The target is a PLAT domain-containing protein from Cyanophyceae.

Target sequence: MRIKTVLKIIVTLIWSLSINNSVQAEGKKLIYESSRQGTDWKVYLLNKRFVKKLELGGESRRLYLIDLEVDSNYDGVTRQTNLVQCSTSKPFVAFKSDFEQQMAVIHVINLGGSPYGYNSGSHWIYWTVCHNLWQPWQYDLESRATRLGYTTELESEQIEIPYGLLQHLK

Starting nanobody, numbered sequentially along the chain: QVQLQESGGGLVQAGGSLRLSCVASGRISSDTFQVWFRQAPGKERKFVAAIYKGNTEYAESVKGRFTISRDNAKNTVHLQMNSLKPEDTAVYYCHSFDLFLVPSYWGKGTQVTVSS

A model of the two together, with the target as the first chain:
Amino acid sequence: MRIKTVLKIIVTLIWSLSINNSVQAEGKKLIYESSRQGTDWKVYLLNKRFVKKLELGGESRRLYLIDLEVDSNYDGVTRQTNLVQCSTSKPFVAFKSDFEQQMAVIHVINLGGSPYGYNSGSHWIYWTVCHNLWQPWQYDLESRATRLGYTTELESEQIEIPYGLLQHLK
Amino acid sequence: QVQLQESGGGLVQAGGSLRLSCVASGRISSDTFQVWFRQAPGKERKFVAAIYKGNTEYAESVKGRFTISRDNAKNTVHLQMNSLKPEDTAVYYCHSFDLFLVPSYWGKGTQVTVSS
């Protein structure tokens, strides 16, 4: 058996290990967790894809599709795709409607305001996705939003869009 | 800047057909969602059908009876409504928006009345 044959085997093994380490470095990362009346859930970011941008009025409005995993002690593991717009004038998160399953709701966020009850998760997702600010409740978010150019007096808006069409964004 | 105008509404017997059109007066890119909603008297506005880059979505109540389509050359969206029922009676609105939430546009609506 010649020395050249042994060398080929070693090089192949090293290559395989490098590829596997790169894949294993990708994983889910916790955005937030919550608990309500015996139901606990954790929300993880699985993936973030840039979709498109628009330059408008001195800002760049940037659209992302994100894949989330929701781990609930009641519902088990579920996954969803959400749309996020990073914008100082029209920040939003869109999520599937609970009432009209064919629709998604765009929730324009008052980012410099206090997160209120059932909508706080949208604020946590937005800070994480648009500003890479993890566990954002640890910070003075009103001051930070102001320094970043967000208005603190945005009126909340809800706009319905066809959920099934979001999967066709490229 | 863009104005939407619906047409093709009217009175029709149950089981009949109507074709609604929505013509835009200005440029609408292929990246724009175009949606039909309807509103019956005293009721909330409800989704009917939508089109985006040739992909379509329908409310369950109209699936198989209604067809949305786009004529790019005429800058027009159509809603073909077949097998009409009295419960389809409503004002039908055309809506056009992009995902950046640059100002969106609504038509003034067209009345569809389906008699028994």

Every structure and outcome here is computed, and none has been confirmed by experiment.

When F33L/A50W/F100W is introduced, the predicted complex is weaker than with the starting nanobody, which remains the incumbent. In CDR1, leucine at 33 gains the target's P162 but gives up L169. The tryptophans add contacts, with target G164 from CDR2 and target R62 from CDR3, yet framework residues F47 and E60 lose theirs with target M103 and Q102. The extra bulk may disturb the fit nearby.

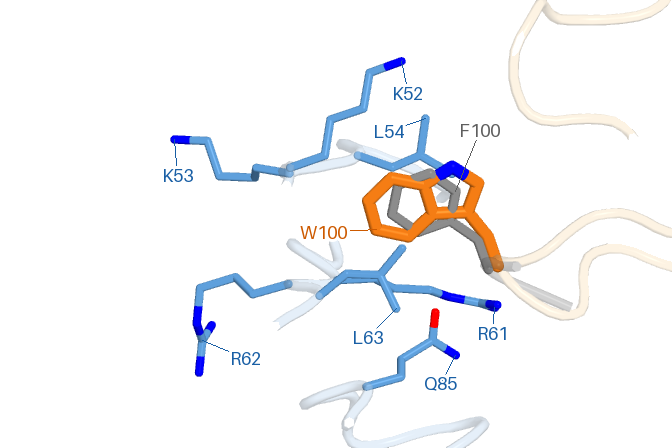
F100W beside target K52, L54, R61 and L63, with the old side chain gray, the new one orange and target residues blue. Only one of the repeated predictions is pictured each time, with dashes for its possible hydrogen bonds; the text counts only contacts that most of the models share.

For F33M/T56N/F100L, the predicted outcome against the incumbent is a loss. Methionine at 33 trades the target's L169 for I161, while CDR2 position 56 only grazes the target either way. Leucine at 100 covers less than phenylalanine did, losing side-chain packing against target K53 and R61 and a backbone hydrogen bond to Q85.

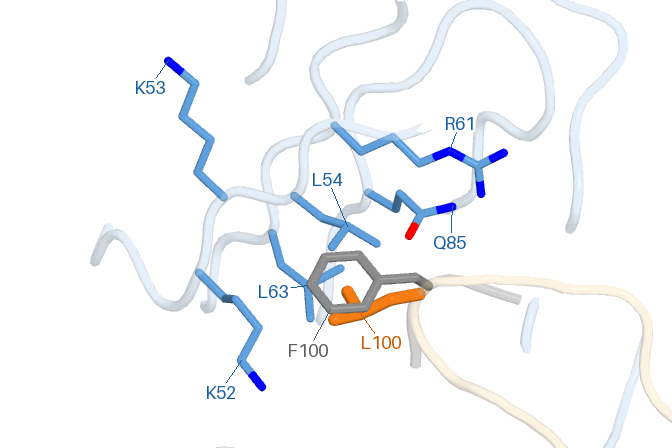
F100L beside target K52, L54, R61, L63 and Q85.

The F33N/N55S/F100L mutant looks like a worse binder than the incumbent in the prediction. It cannot be placed reliably on the target, so its contacts offer no explanation. One plausible cost is putting a small polar asparagine where F33 lay against the target's greasy L165 and L169.

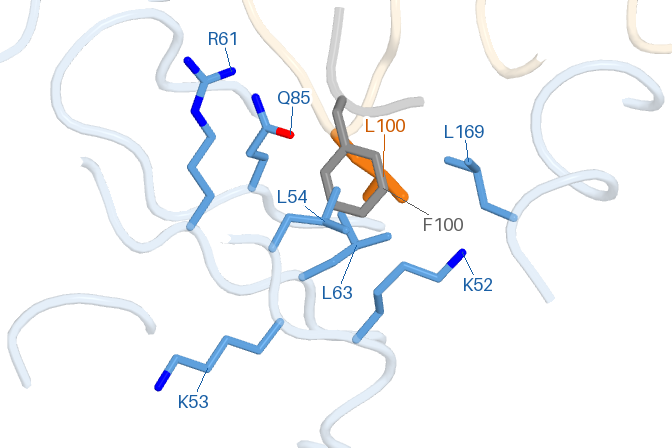
F100L with target K52, R61, L63 and L169.

With Y52F/N55D/F100L, predicted binding moves downward. In CDR2, aspartate at 55 forms a hydrogen bond to the target's H168, but position 52 loses target L169. The nanobody shifts, L100 retains only a backbone hydrogen bond to target R61, and binder D31 loses its salt bridge to target K52. One new polar contact seems poor compensation.

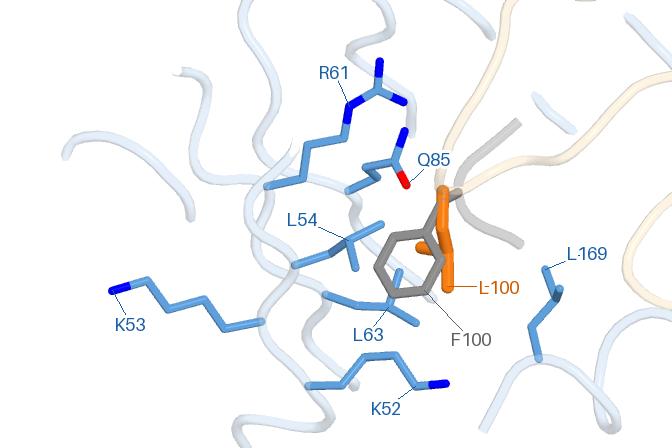
F100L near target K52, L54, R61 and Q85.

In the Y52L/F100D/S104Q mutant, predicted recognition of the target improves, and all three substitutions enter the incumbent. Leucine at 52 keeps the target's H168 and L169 and adds L165, a good hydrophobic match for this helix. Glutamine at 104 gives CDR3 a new contact with target I159. Aspartate at 100 surrenders the phenylalanine's broad packing, though its negative charge may suit the neighboring lysines and arginine. The binder's K53 also leaves an unfavorable spot near target K52 and hydrogen-bonds to the backbone of L169.

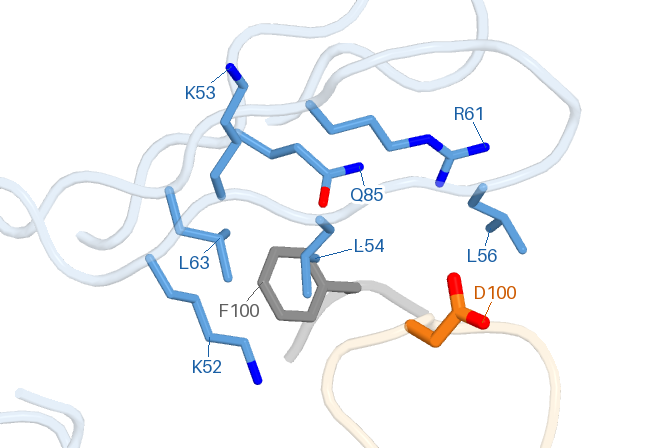
F100D near target K52, L56, R61 and L63.

When N55L/Y58R/A59Y is introduced, the modelled complex is much weaker, and the incumbent stands. These CDR2 positions behave much as before: 55 rests on the target's H168, 58 bonds to Q102 through its backbone, and 59 brushes Q102. Binder L52 and E57 lose target H168 and G164 respectively, but that hardly explains so large a drop.

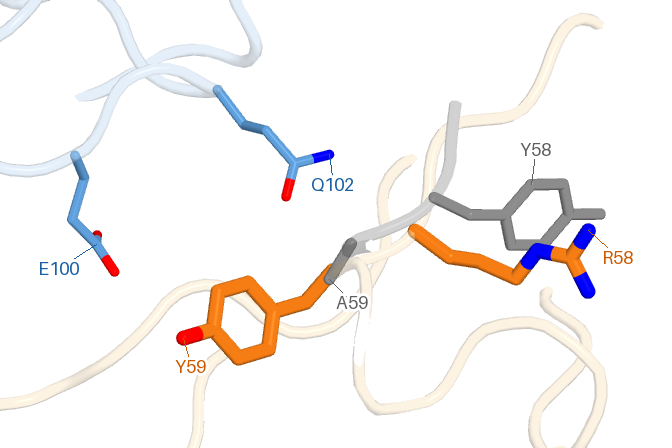
Y58R and A59Y beside target E100 and Q102.

For E57D/F97L/L99M/V102N, the predicted outcome is a heavy loss. Aspartate at 57 and asparagine at 102 make hydrogen bonds, to the target's G164 backbone and to K90, while methionine at 99 trades target L63 for K170. In CDR3, F97 had spanned the target's I106, I159 and I161, and leucine only skims I161. Uncovering this hydrophobic strand surface probably costs more than the hydrogen bonds return.

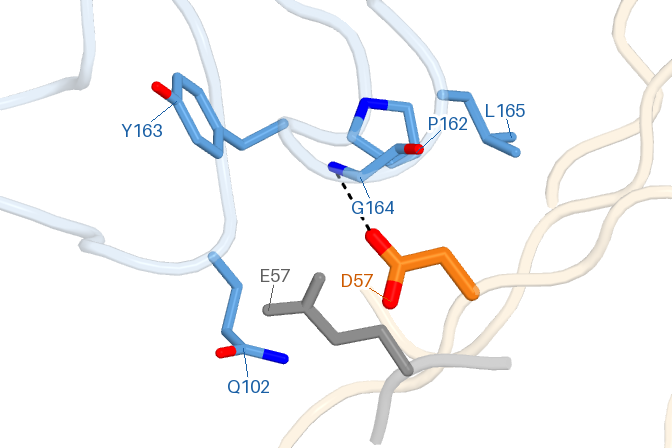
E57D beside target Q102, P162, G164 and L165.

The L52V/E57D/D100F mutant is predicted to be a worse binder than the incumbent. Restoring phenylalanine at 100 recovers its extensive packing from target K52 to L63. However, the shorter V52 reaches only L165 on the target helix, D57 loses G164, and binder F97 comes away from target I106 and I159. A well-packed position 100 is apparently not enough to offset these losses.

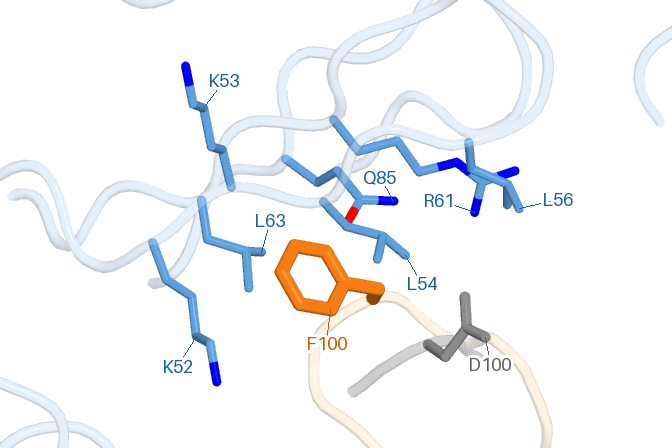
D100F beside target K52, K53, L54, R61 and L63.

With D31R/T56M/A59L/F97Y, predicted binding goes down. Arginine at 31 in CDR1 gives up the salt bridge to target K52, instead touching L54 and hydrogen-bonding to Q85 and the L169 backbone. Positions 56 and 59 stay peripheral. Tyrosine at 97 keeps just I159 of the three target isoleucines, perhaps because its hydroxyl fits poorly there, and binder F33 and V35 both lose target P162.

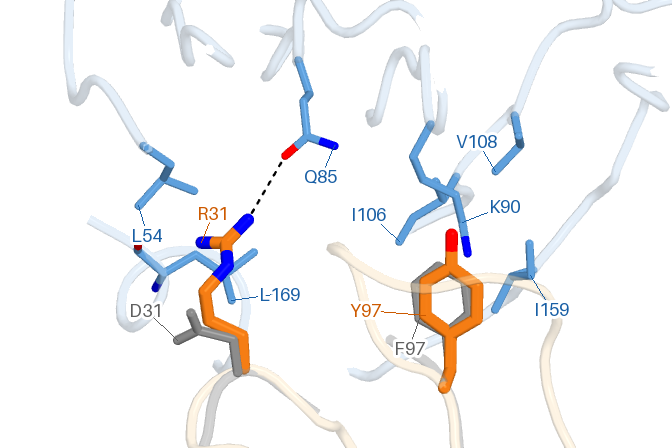
F97Y and D31R near target L54, Q85, I159 and L169, with the old binder laid onto the new pose.

In the F33L/N55L/A59L/L101I mutant, predicted recognition is far poorer than in the incumbent. Isoleucine at 101 finds the target's L54, F92 and L169, but the nanobody shifts and positions 55 and 59 have no lasting contact. Where F33 covered target P162, L165 and L169, leucine keeps only L165. Every replacement of F33 so far has come in a losing mutant, suggesting that the broad ring helps seat the binder.

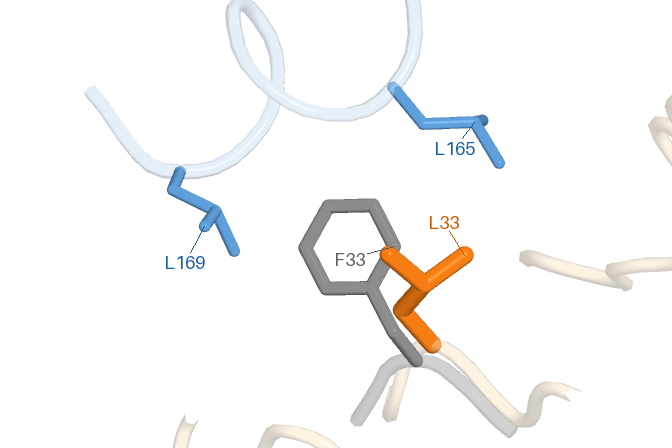
F33L beside target L165 and L169, with the old binder laid onto the new pose.

When D31Y/G54E/N55P/P103V is introduced, the predicted complex is much tighter, and all four substitutions carry forward. Tyrosine at 31 forgoes the salt bridge but lies against both the target's K52 and L169, as suits a ring that can pack on a lysine's carbon chain or a leucine. Proline at 55 keeps target H168, while E54 and V103 make no consistent contact. Binder L99 and V102 gain target L83 and F92. The prolines added and removed may reshape the loops, so the credit cannot go to tyrosine alone.

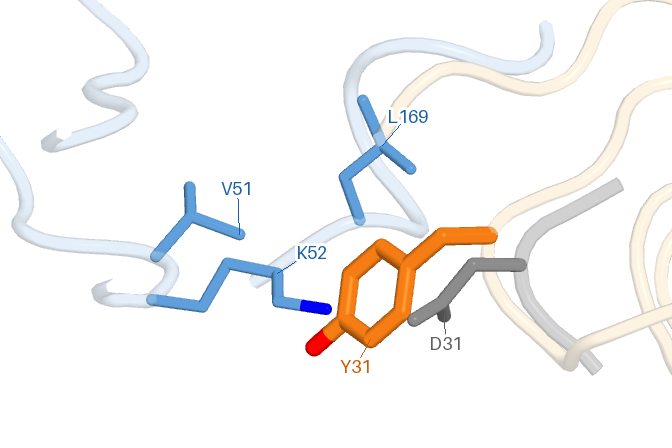
D31Y beside target V51, K52 and L169.

For P55V/Y58R/V102F, the predicted outcome is a gain, making this mutant the incumbent. At CDR3 position 102, valine touched the target's K90 and F92; phenylalanine keeps both and extends across I106, V108 and I159, a largely hydrophobic patch well suited to a ring. Valine at 55 adds target L165 to H168. Arginine at 58 preserves the backbone bond to target Q102, and since it also appeared in a losing mutant, its own contribution is unclear.

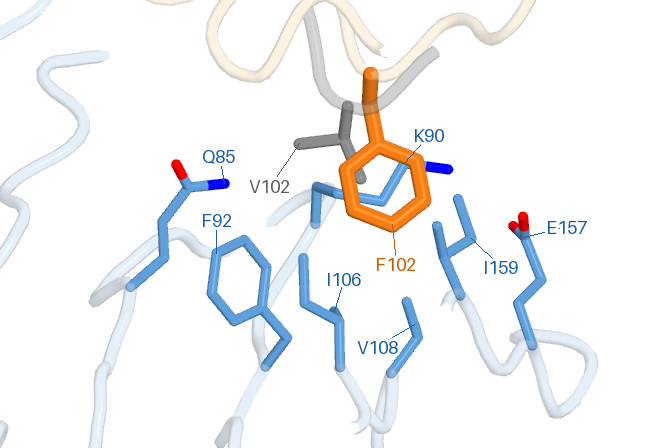
V102F among target K90, F92, I106, V108 and I159.

The Y31L/V35F/V55L/L99E mutant looks like a far worse binder in the prediction. Leucine at 31 loses the tyrosine's hold on target K52 and L169. Glutamate at 99 hydrogen-bonds to target K90 and K170 but abandons L83 and F92, hydrophobic partners ill suited to a charge. L55 keeps the valine's contacts and F35 in CDR1 adds target I161, yet the nanobody shifts and its F33 slips off target P162.

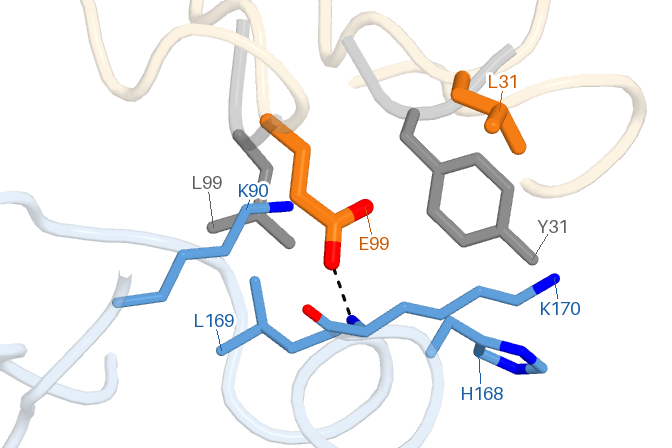
L99E and Y31L near target K90, H168, L169 and K170, with the old binder laid onto the new pose.

With V35N/L52R/F97G/F102W, predicted binding falls sharply. No dependable arrangement of the complex emerges, so any explanation rests on the old contacts. Glycine removes the ring that covered three target isoleucines, asparagine and arginine bring polar groups to sites facing target P162 and the helix leucines, and tryptophan may be too large at 102.

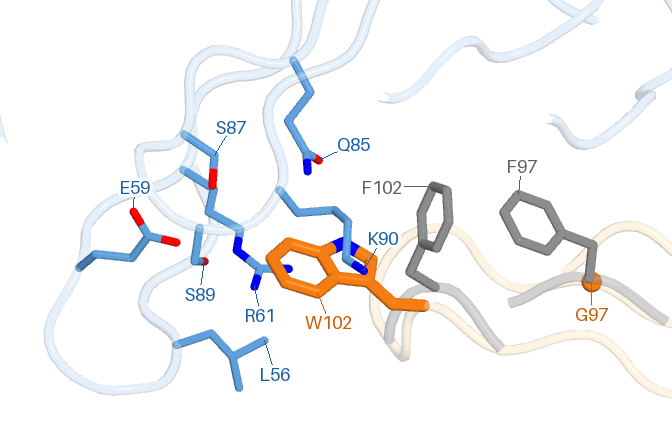
F102W and F97G near target R61, Q85 and K90, with the mutant laid onto the earlier design's pose.

In the Y31N/R58Y/F102P mutant, predicted recognition is poorer than in the incumbent. Asparagine at 31 only grazes the target's K52 and loses L169, while proline at 102 keeps K90 but none of the four hydrophobic partners. Tyrosine at 58 makes the same backbone bond to target Q102 as arginine. Removing the rings at 31 and 102 is the likeliest cost.

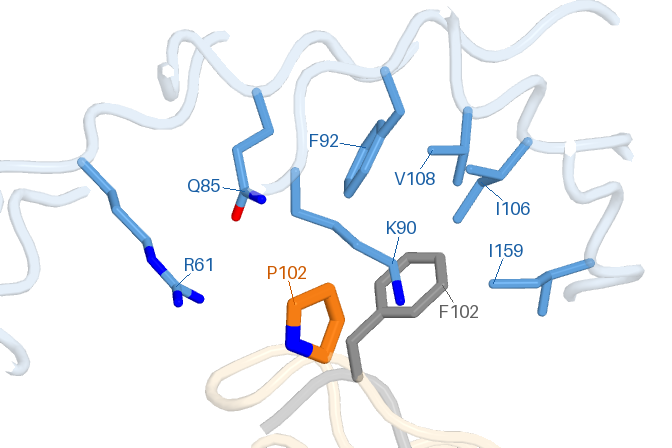
F102P beside target K90, F92, I106, V108 and I159.

The best design overall is therefore the incumbent established by P55V/Y58R/V102F. It carries D31Y/Y52L/G54E/N55V/Y58R/F100D/V102F/P103V/S104Q relative to the start and is predicted to bind far better, with a confidently modelled interface.

Final nanobody: QVQLQESGGGLVQAGGSLRLSCVASGRISSYTFQVWFRQAPGKERKFVAAILKEVTERAESVKGRFTISRDNAKNTVHLQMNSLKPEDTAVYYCHSFDLDLFVQYWGKGTQVTVSS

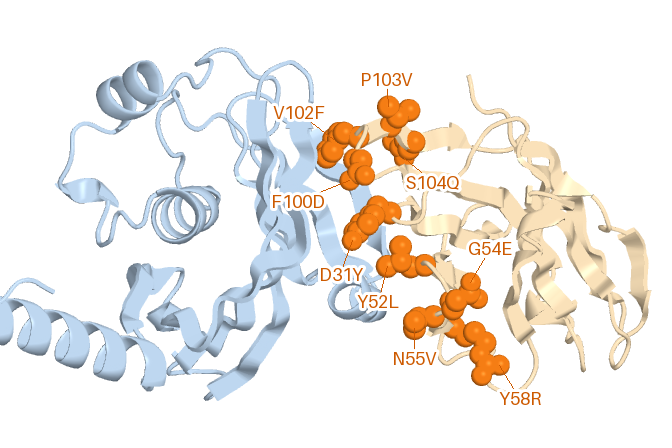
The final complex, with the target pale blue, the binder pale orange and side chains that differ from the start as orange spheres.

The predictions favor a binder that covers two adjoining hydrophobic surfaces. On the target's P162 and the helix bearing L165, H168 and L169, they favor phenylalanine at binder position 33, compact V35 and A50, leucine at 52 and valine at 55, with tyrosine at 31 bridging L169 and K52. On the strands bearing L83, F92, I106, V108, I159 and I161, they favor phenylalanines at 97 and 102 and leucine at 99. Polar contacts sit around the edges: binder D100 forms a salt bridge with target K52 in the final design, and binder residues 57, 58 and 60 hydrogen-bond to target Q102.

The predictions disfavor shrinking the rings at 31, 33, 97 and 102, placing charged or polar side chains at 35, 52 or 99, and trading hydrophobic coverage for an extra hydrogen bond. Added bulk at 35, 50 or 59 also appears only in losing mutants. Because substitutions always came in groups, each of these preferences is an inference from the pattern.